# Nanobody variants against a Leptospira acetyltransferase (GNAT) domain protein

Target, the acetyltransferase (GNAT) domain protein from Leptospira: MEEFVLIKAKIDFIKEVYDLSNSREVRENSLNPSEIPWDVHVEWYNSKIKAAPENLFLIITDVNGEFLGQVRFQAANSEEAVISISLSKTARGRSLASKILEAACKLYAAENLEKRTILAQISKDNIPSIKSFSRAAFIYDSDFELDKKQYILMKKVI

Starting nanobody, numbered sequentially along the chain: QVQLVESGGGPVEAGGSLRLSCAASGRTFSNYNYAWFRQAPGKEREFLSVLLASDGGTSIADSVKGRFTMSRDPAKITVYLQMNGLKPEDTAVYYCAATNYVPLRGYPKASDFSDWGQGTQVTVSS

Computed backbone of the complex, before any changes:
Amino acid sequence: MEEFVLIKAKIDFIKEVYDLSNSREVRENSLNPSEIPWDVHVEWYNSKIKAAPENLFLIITDVNGEFLGQVRFQAANSEEAVISISLSKTARGRSLASKILEAACKLYAAENLEKRTILAQISKDNIPSIKSFSRAAFIYDSDFELDKKQYILMKKVI
Amino acid sequence: QVQLVESGGGPVEAGGSLRLSCAASGRTFSNYNYAWFRQAPGKEREFLSVLLASDGGTSIADSVKGRFTMSRDPAKITVYLQMNGLKPEDTAVYYCAATNYVPLRGYPKASDFSDWGQGTQVTVSS
């Protein structure tokens, strides 16, 4: 299985996204490492599937419809958006992340003509993610610290 | 723009508790960051907590971690700040703020927020 499908999120995968979001690896690499309660997730998810194009929410599946992960964009200002990607364990060993990032950025750019830059906020310790973003043509921008944890900001011009 | 209305402030004895409310009109939680700030007389606004649009979670500033908790009621489009173990140094005007943009680098600063409430006074007596 070397292919993936990006679909706009609907209610179908709410549980899978919840479980992935609360996995240790995702929490440890997130700007907010605290566990997310189910009721908080339900309200957030239902609102996100209705979001405007600048806040695009995509589900990643294989060709058989099995959940592989999610990728989201959120506006940071009128010209920039932040991308977030999380892959299930079954998807992580497949070297798919950079291909998914490229496809997602292309779709985002097509739906958001005023956006010029996509940004990623990545824990400095998350070397696999940094490499995946680099392969997707993101370049280093700057460092920042949050809650005594070190992050880098990477950017891709679109 | 969103209208924000804080309530629940007032006088309280040291060691006591208060729950502040911030009602937002005409918006949903998930596309906006909501934050609590406070400002003591003669001081700059201090970040306390944020509800993140990115994942619906919350972050709390180290200075109040363990005493303050941020929560929400999505049906009323309201965020709350539960303040326990209050100290005289917590005396301040408490502000609710909102923005539809994600912070790029670290905690959101007050300048990142476009919408502000009028504030509610909390006064902690010894």

All structures and outcomes here come from prediction rather than measurement, and real binding may differ.

## T58->D + Y101->G

Predicted binding was stronger than for the starting nanobody. In CDR2, T58 had only grazed target N32, whereas D58 formed a backbone hydrogen bond with it. In CDR3, Y101 had rested against target A75, A76 and N77, and glycine left just a faint contact with Q74.

The pose shifted. Binder R105 gained a hydrogen bond to the backbone of target Q121 and packing against L146 and Y151, while binder D62 moved away from the like-charged target D147. Binder S54 lost its backbone bond to W44, and L104 left A76. Removing the ring may have let the loop settle differently, though neither change was tested alone. This mutant became the reference.

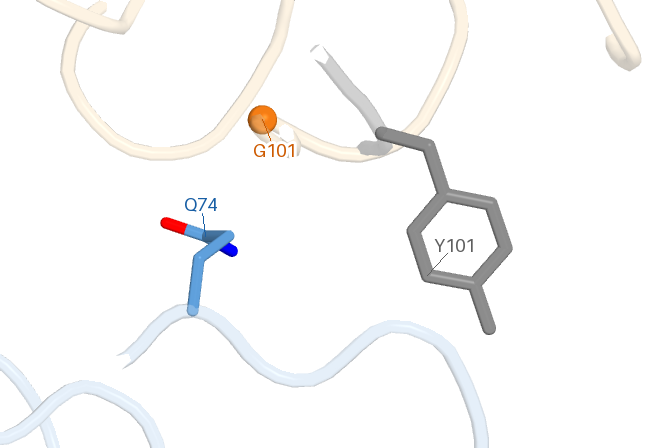
Y101->G near target Q74, with the old binder laid onto the new pose; in the close-ups, old side chains are gray, new ones orange and target residues blue. Here and below, any dashes link polar atoms that lie close in one sampled model; some don't hold up in repeat predictions, and the text doesn't count them.

## S54->E + N100->M

This pair made predicted binding much weaker. Binder position 54 kept its backbone hydrogen bond to target R72. In CDR3, M100 packed against target A75 and A76, but its nonpolar side chain could not reproduce the bond from N100 to the A76 backbone. The bonds from binder S30 to S47 and from R105 to Q121 also disappeared, suggesting a wider disturbance.

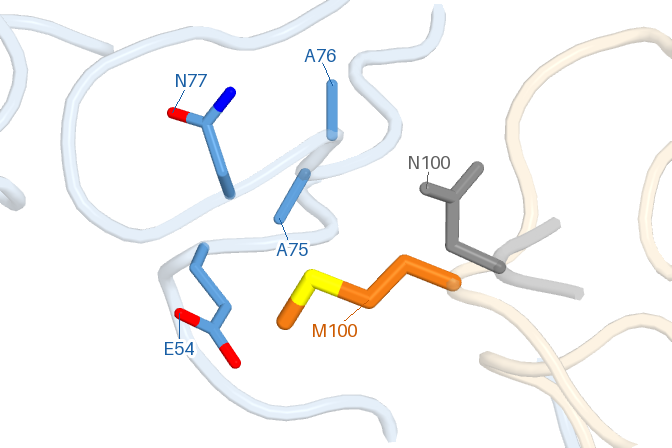
N100->M beside target E54, A75, A76 and N77.

## D55->E + R105->I

Predicted binding fell sharply, and the mutant could not be placed reliably. In the reference, CDR2 residue D55 formed a salt bridge with target R27 and lay against I36. Glutamate kept the charge but may have reached too far. Isoleucine also removed the group through which R105 bonded to target Q121, so either change could have been responsible.

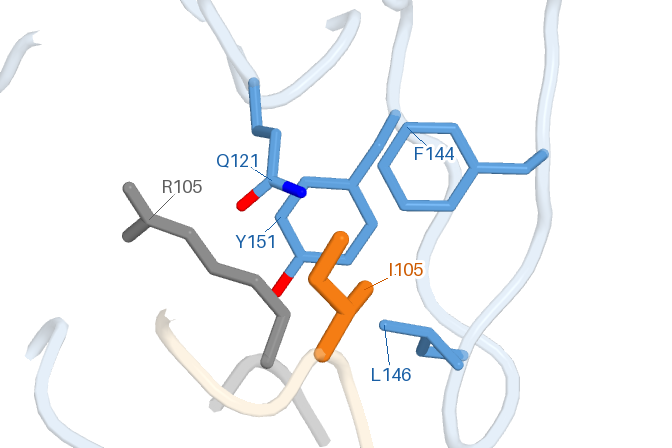
R105->I laid onto the reference pose, with target Q121, F144, L146 and Y151.

## D58->T + G101->F

The mutant was predicted to bind far more weakly and had no dependable pose. It restored the threonine that had barely reached target N32 and put a ring back near target Q74. The shifted pose may have left little room at binder position 101, but the starting design had accommodated tyrosine there, so bulk alone was an incomplete explanation.

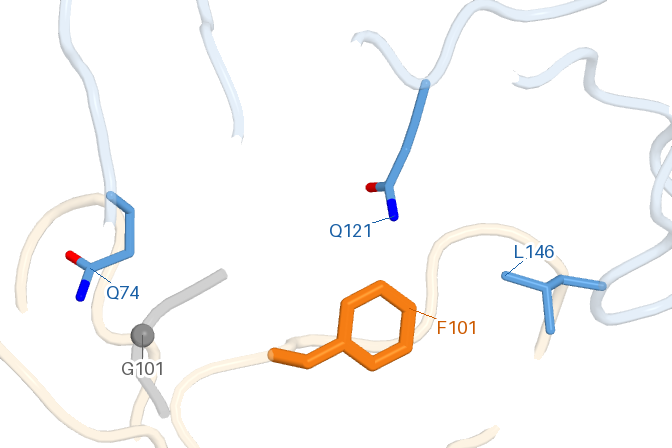
G101->F laid onto the reference pose, with target Q74, Q121 and L146.

## N31->H + Y107->N

Much weaker binding was predicted, with no trustworthy placement. Binder N31, in CDR1, had lightly brushed target K48, A51, N55 and Q74, while Y107, in CDR3, had skimmed target L31 and D147. Such slight contacts did not explain so large a loss.

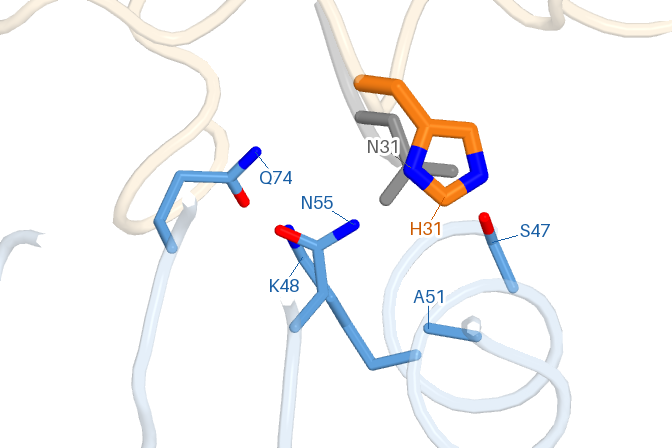
N31->H among target S47, K48, A51, N55 and Q74.

## N100->K

This single change greatly weakened predicted binding and left the pose uncertain. Binder N100 had hydrogen-bonded to the backbone of target A76, in a strand. Lysine can donate hydrogen bonds too, but it is longer and charged. Together with the methionine mutant, this suggested that the site favored a short polar group.

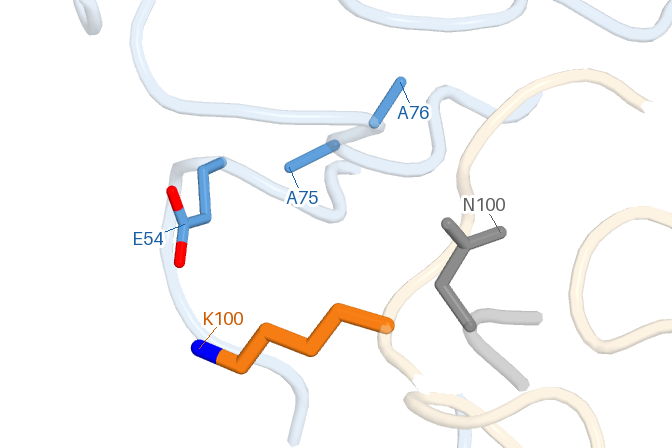
N100->K near target E54, A75 and A76.

## D55->Y + P108->F

Predicted binding was far weaker, and no convincing complex emerged. Tyrosine removed the binder's negative charge opposite target R27 and added bulk near I36. In CDR3, P108 had packed against target L31. Phenylalanine was also hydrophobic, but it was larger and lacked proline's restraint on the backbone, which may have mattered for the loop's shape.

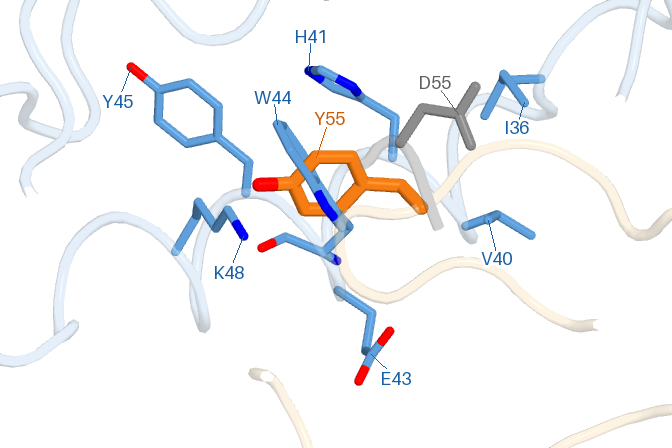
D55->Y laid onto the reference pose, with target I36, V40, H41, E43, W44, Y45 and K48.

## R105->E + Y107->H

These changes brought a steep drop in predicted binding, without a reliable pose. Binder R105 had bonded to the backbone of target Q121 and lain along L146 and Y151. Glutamate put a negative charge by this largely nonpolar patch and near target D147, a plausible penalty. The part played by replacing Y107, which made only faint contacts, was unclear.

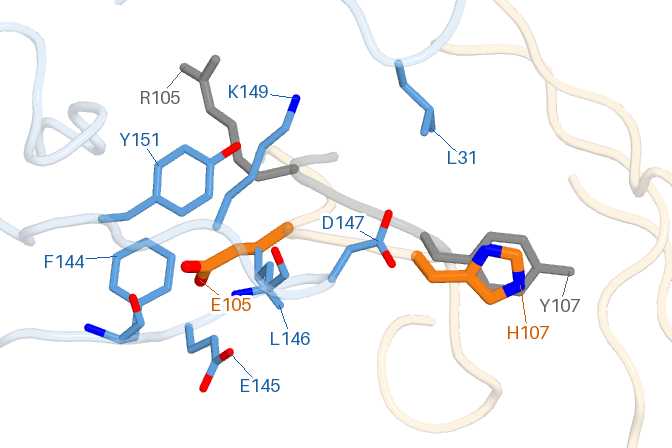
R105->E + Y107->H laid onto the reference pose, with target L31, F144, E145, L146, D147, K149 and Y151.

## S54->L + R105->Y

Binding was predicted to be much weaker, and the nanobody found no well-defined position. Binder S54 had made a backbone hydrogen bond with target R72, and a larger side chain might have crowded that close approach. At binder position 105, a rigid ring may have fitted against target L146 and Y151 less readily than the flexible arginine.

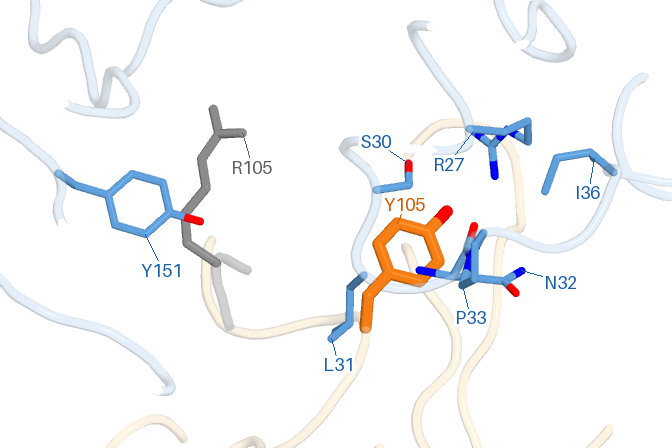
R105->Y laid onto the reference pose, with target R27, S30, L31, N32, P33, I36 and Y151.

## T28->N + D55->Q

Predicted binding weakened greatly, leaving the arrangement of the complex in doubt. T28, in CDR1, had hydrogen-bonded to target S47 on a helix, and asparagine offered a different bonding geometry. Neutral glutamine could not preserve the salt bridge between binder D55 and target R27, a likely contributor to the loss.

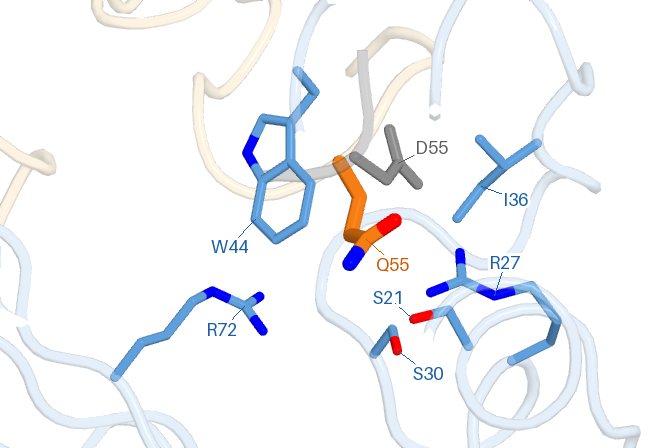
D55->Q with target S21, R27, S30, I36, W44 and R72.

## R105->L

Predicted binding became far stronger. Binder R105 had hydrogen-bonded to the backbone of target Q121 and packed against L146 and Y151. Leucine gave up that bond but packed against Q121, F144, L146 and Y151, all in strands. The patch apparently rewarded a compact hydrophobic side chain that could be buried without the cost of stripping water from a charge.

Isoleucine and tyrosine had each been tried here alongside a CDR2 change, so those mutants did not establish how selective the patch was. The leucine mutant became the reference.

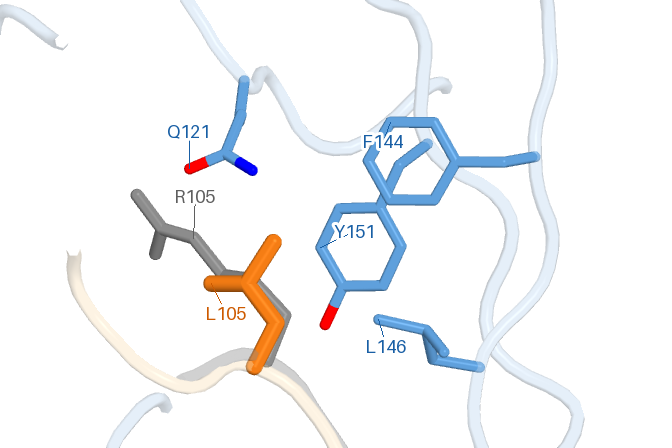
R105->L with target Q121, F144, L146 and Y151.

## N31->L + N100->F

Against the new reference, predicted binding was much weaker, and the pose was unresolved. Binder N31 had rested on target N55, and N100 had both packed against A76 and bonded to its backbone. Neither hydrophobic replacement could make a side-chain hydrogen bond. The outcome agreed with the earlier mutants at position 100, although L31 may have contributed.

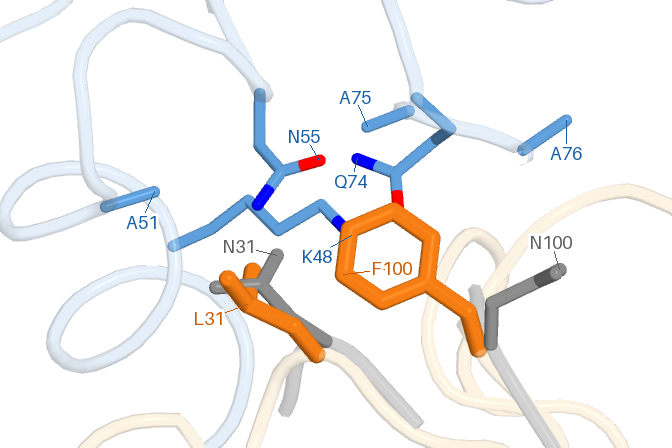
N31->L + N100->F laid onto the reference pose, with target K48, A51, N55, Q74, A75 and A76.

## F29->Q + D58->N

A large loss of predicted binding followed. Binder N58 retained the backbone bond to target N32. In CDR1, F29 had scarcely touched target S47, and Q29 made no lasting contact. Binder S30 lost its bond to S47, and P103 replaced V102 against target V82. Phenylalanine at this position often supports CDR1 from within, so the loop may have loosened, but an effect of losing the charge at 58 could not be excluded.

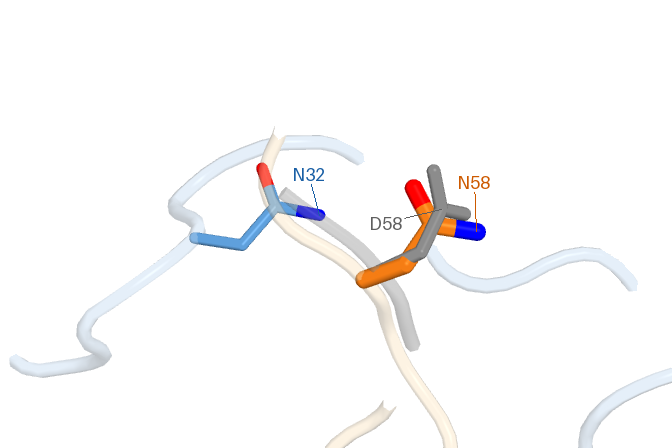
D58->N beside target N32.

## S30->Y + N31->S

With these CDR1 changes, predicted binding was stronger. Binder S30 had touched and hydrogen-bonded to target S47. Y30 extended along the same helix, packing against E43, W44 and S47 and bonding to E43 instead. Binder S31 formed a hydrogen bond with target N55, where asparagine had only packed.

The broad ring and the small hydroxyl side chain each seemed suited to their surroundings, though their contributions were not separated. Both were carried into the new reference.

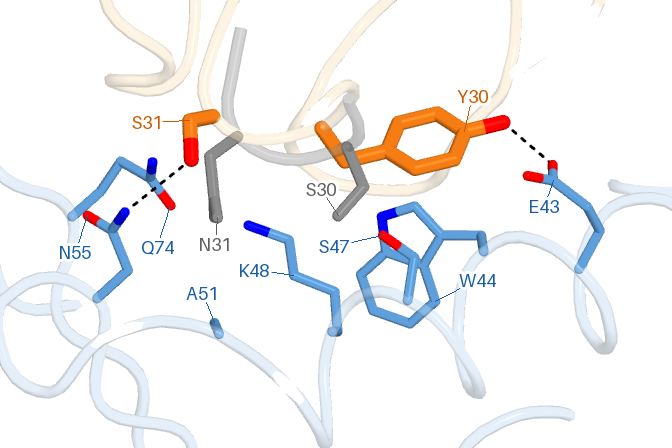
S30->Y + N31->S with target E43, W44, S47, K48, A51, N55 and Q74.

## G57->A + L105->Q

This mutant's predicted binding was far weaker. In CDR2, A57 made only glancing contacts with target R27 and I36, much as glycine had with N32 and I36. Binder Q105 hydrogen-bonded to target Q121 and still packed against L146 and Y151, but lost F144. As with arginine, a polar bond seemed a poor substitute for leucine's packing, although alanine may also have strained CDR2.

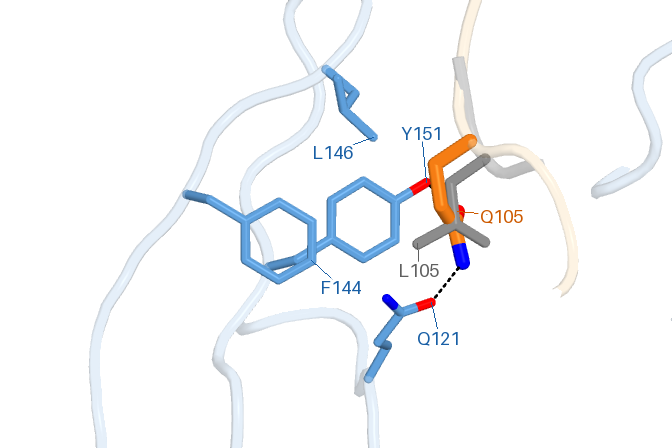
L105->Q with target Q121, F144, L146 and Y151.

## L52->F + D55->N

Predicted binding dropped steeply. Binder F52, in CDR2, packed against target L31 as leucine had. Binder N55 stayed against target I36 but lost the salt bridge to R27, and binder S31 lost its bond to target N55. Because asparagine is close to aspartate in shape, the result pointed toward the importance of charge, with the larger F52 another possible cause.

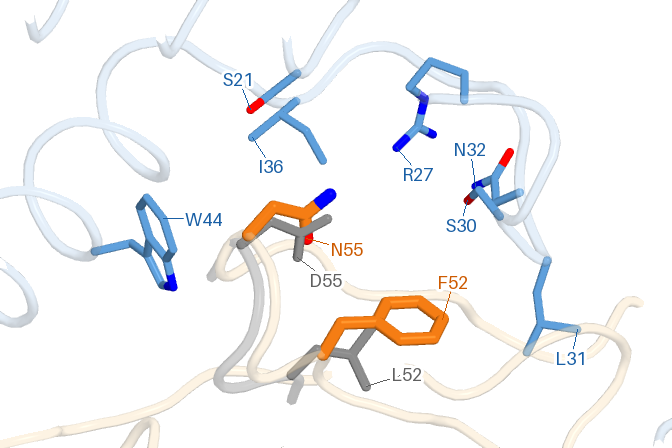
L52->F + D55->N with target S21, R27, S30, L31, N32, I36 and W44.

## D55->K + G101->S

The prediction was for much weaker binding, with no credible pose. Lysine put a positive charge where binder D55 had paired with target R27, probably turning attraction into repulsion. Serine added a side chain near target Q74 and reduced the backbone freedom of CDR3, but its own effect was unknown.

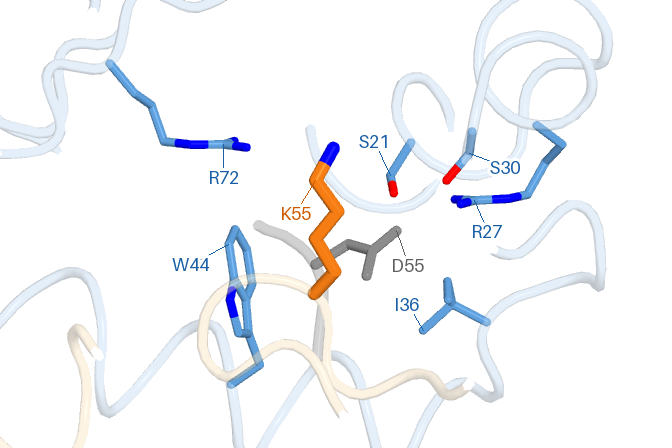
D55->K laid onto the reference pose, with target S21, R27, S30, I36, W44 and R72.

## D55->S + G56->N

Predicted binding was far weaker, and the nanobody's placement remained uncertain. Serine lacked the charge with which binder D55 had engaged target R27. Neighboring G56 had just brushed target V40 and W44, so asparagine may have crowded that helix or altered the CDR2 turn.

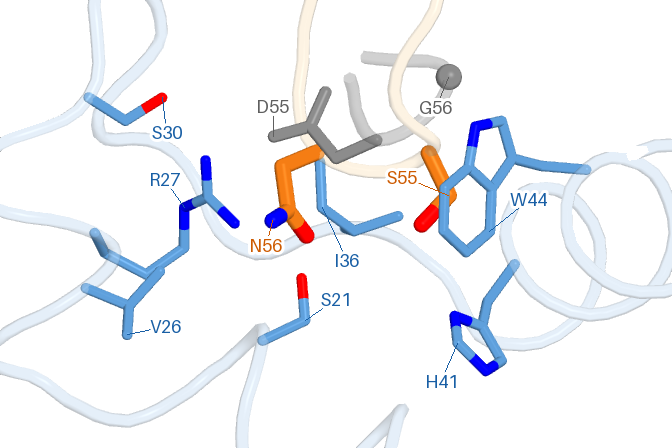
D55->S + G56->N laid onto the reference pose, with target S21, V26, R27, S30, I36, H41 and W44.

## The final design and what the predictions favored

The best design carried S30->Y + N31->S + T58->D + Y101->G + R105->L. Its predicted binding was far stronger than that of the start, and its interface was modelled with confidence.

Final sequence: QVQLVESGGGPVEAGGSLRLSCAASGRTFYSYNYAWFRQAPGKEREFLSVLLASDGGDSIADSVKGRFTMSRDPAKITVYLQMNGLKPEDTAVYYCAATNGVPLLGYPKASDFSDWGQGTQVTVSS

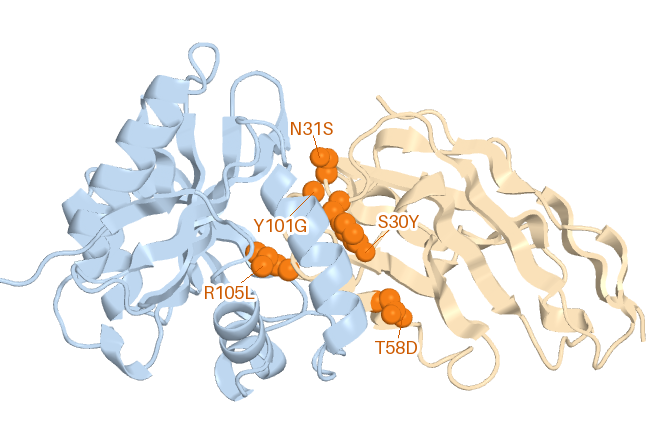
The whole final complex, with the target pale blue, the binder pale orange and side chains that differ from the start as orange spheres.

In CDR3, the predictions most clearly favored leucine at 105, against target Q121, F144, L146 and Y151, and short, polar N100 at the A76 backbone. Each was supported by a single-change mutant. Glycine was favored at 101, with less direct evidence, while binder V102 packed against target A76 and V82.

In CDR2, they favored aspartate at 55, opposite target R27. Every replacement, even glutamate, came with much weaker predicted binding, though always alongside another change. Binder A53, S54 and D58 made backbone hydrogen bonds with target W44, R72 and N32, respectively, and binder L52 joined P108 of CDR3 in covering target L31.

In CDR1, they favored an aromatic ring bearing a hydroxyl at 30, along the target's E43, W44 and S47 helix, and a small hydrogen-bonding residue at 31, facing target N55.

The predictions argued against charged or amide side chains at binder position 105, long or bulky ones at 100, and anything but aspartate at 55. More tentatively, they discouraged enlarging S54, G56, G57 or G101, or replacing F29, even though these side chains or glycines offered the target little direct contact.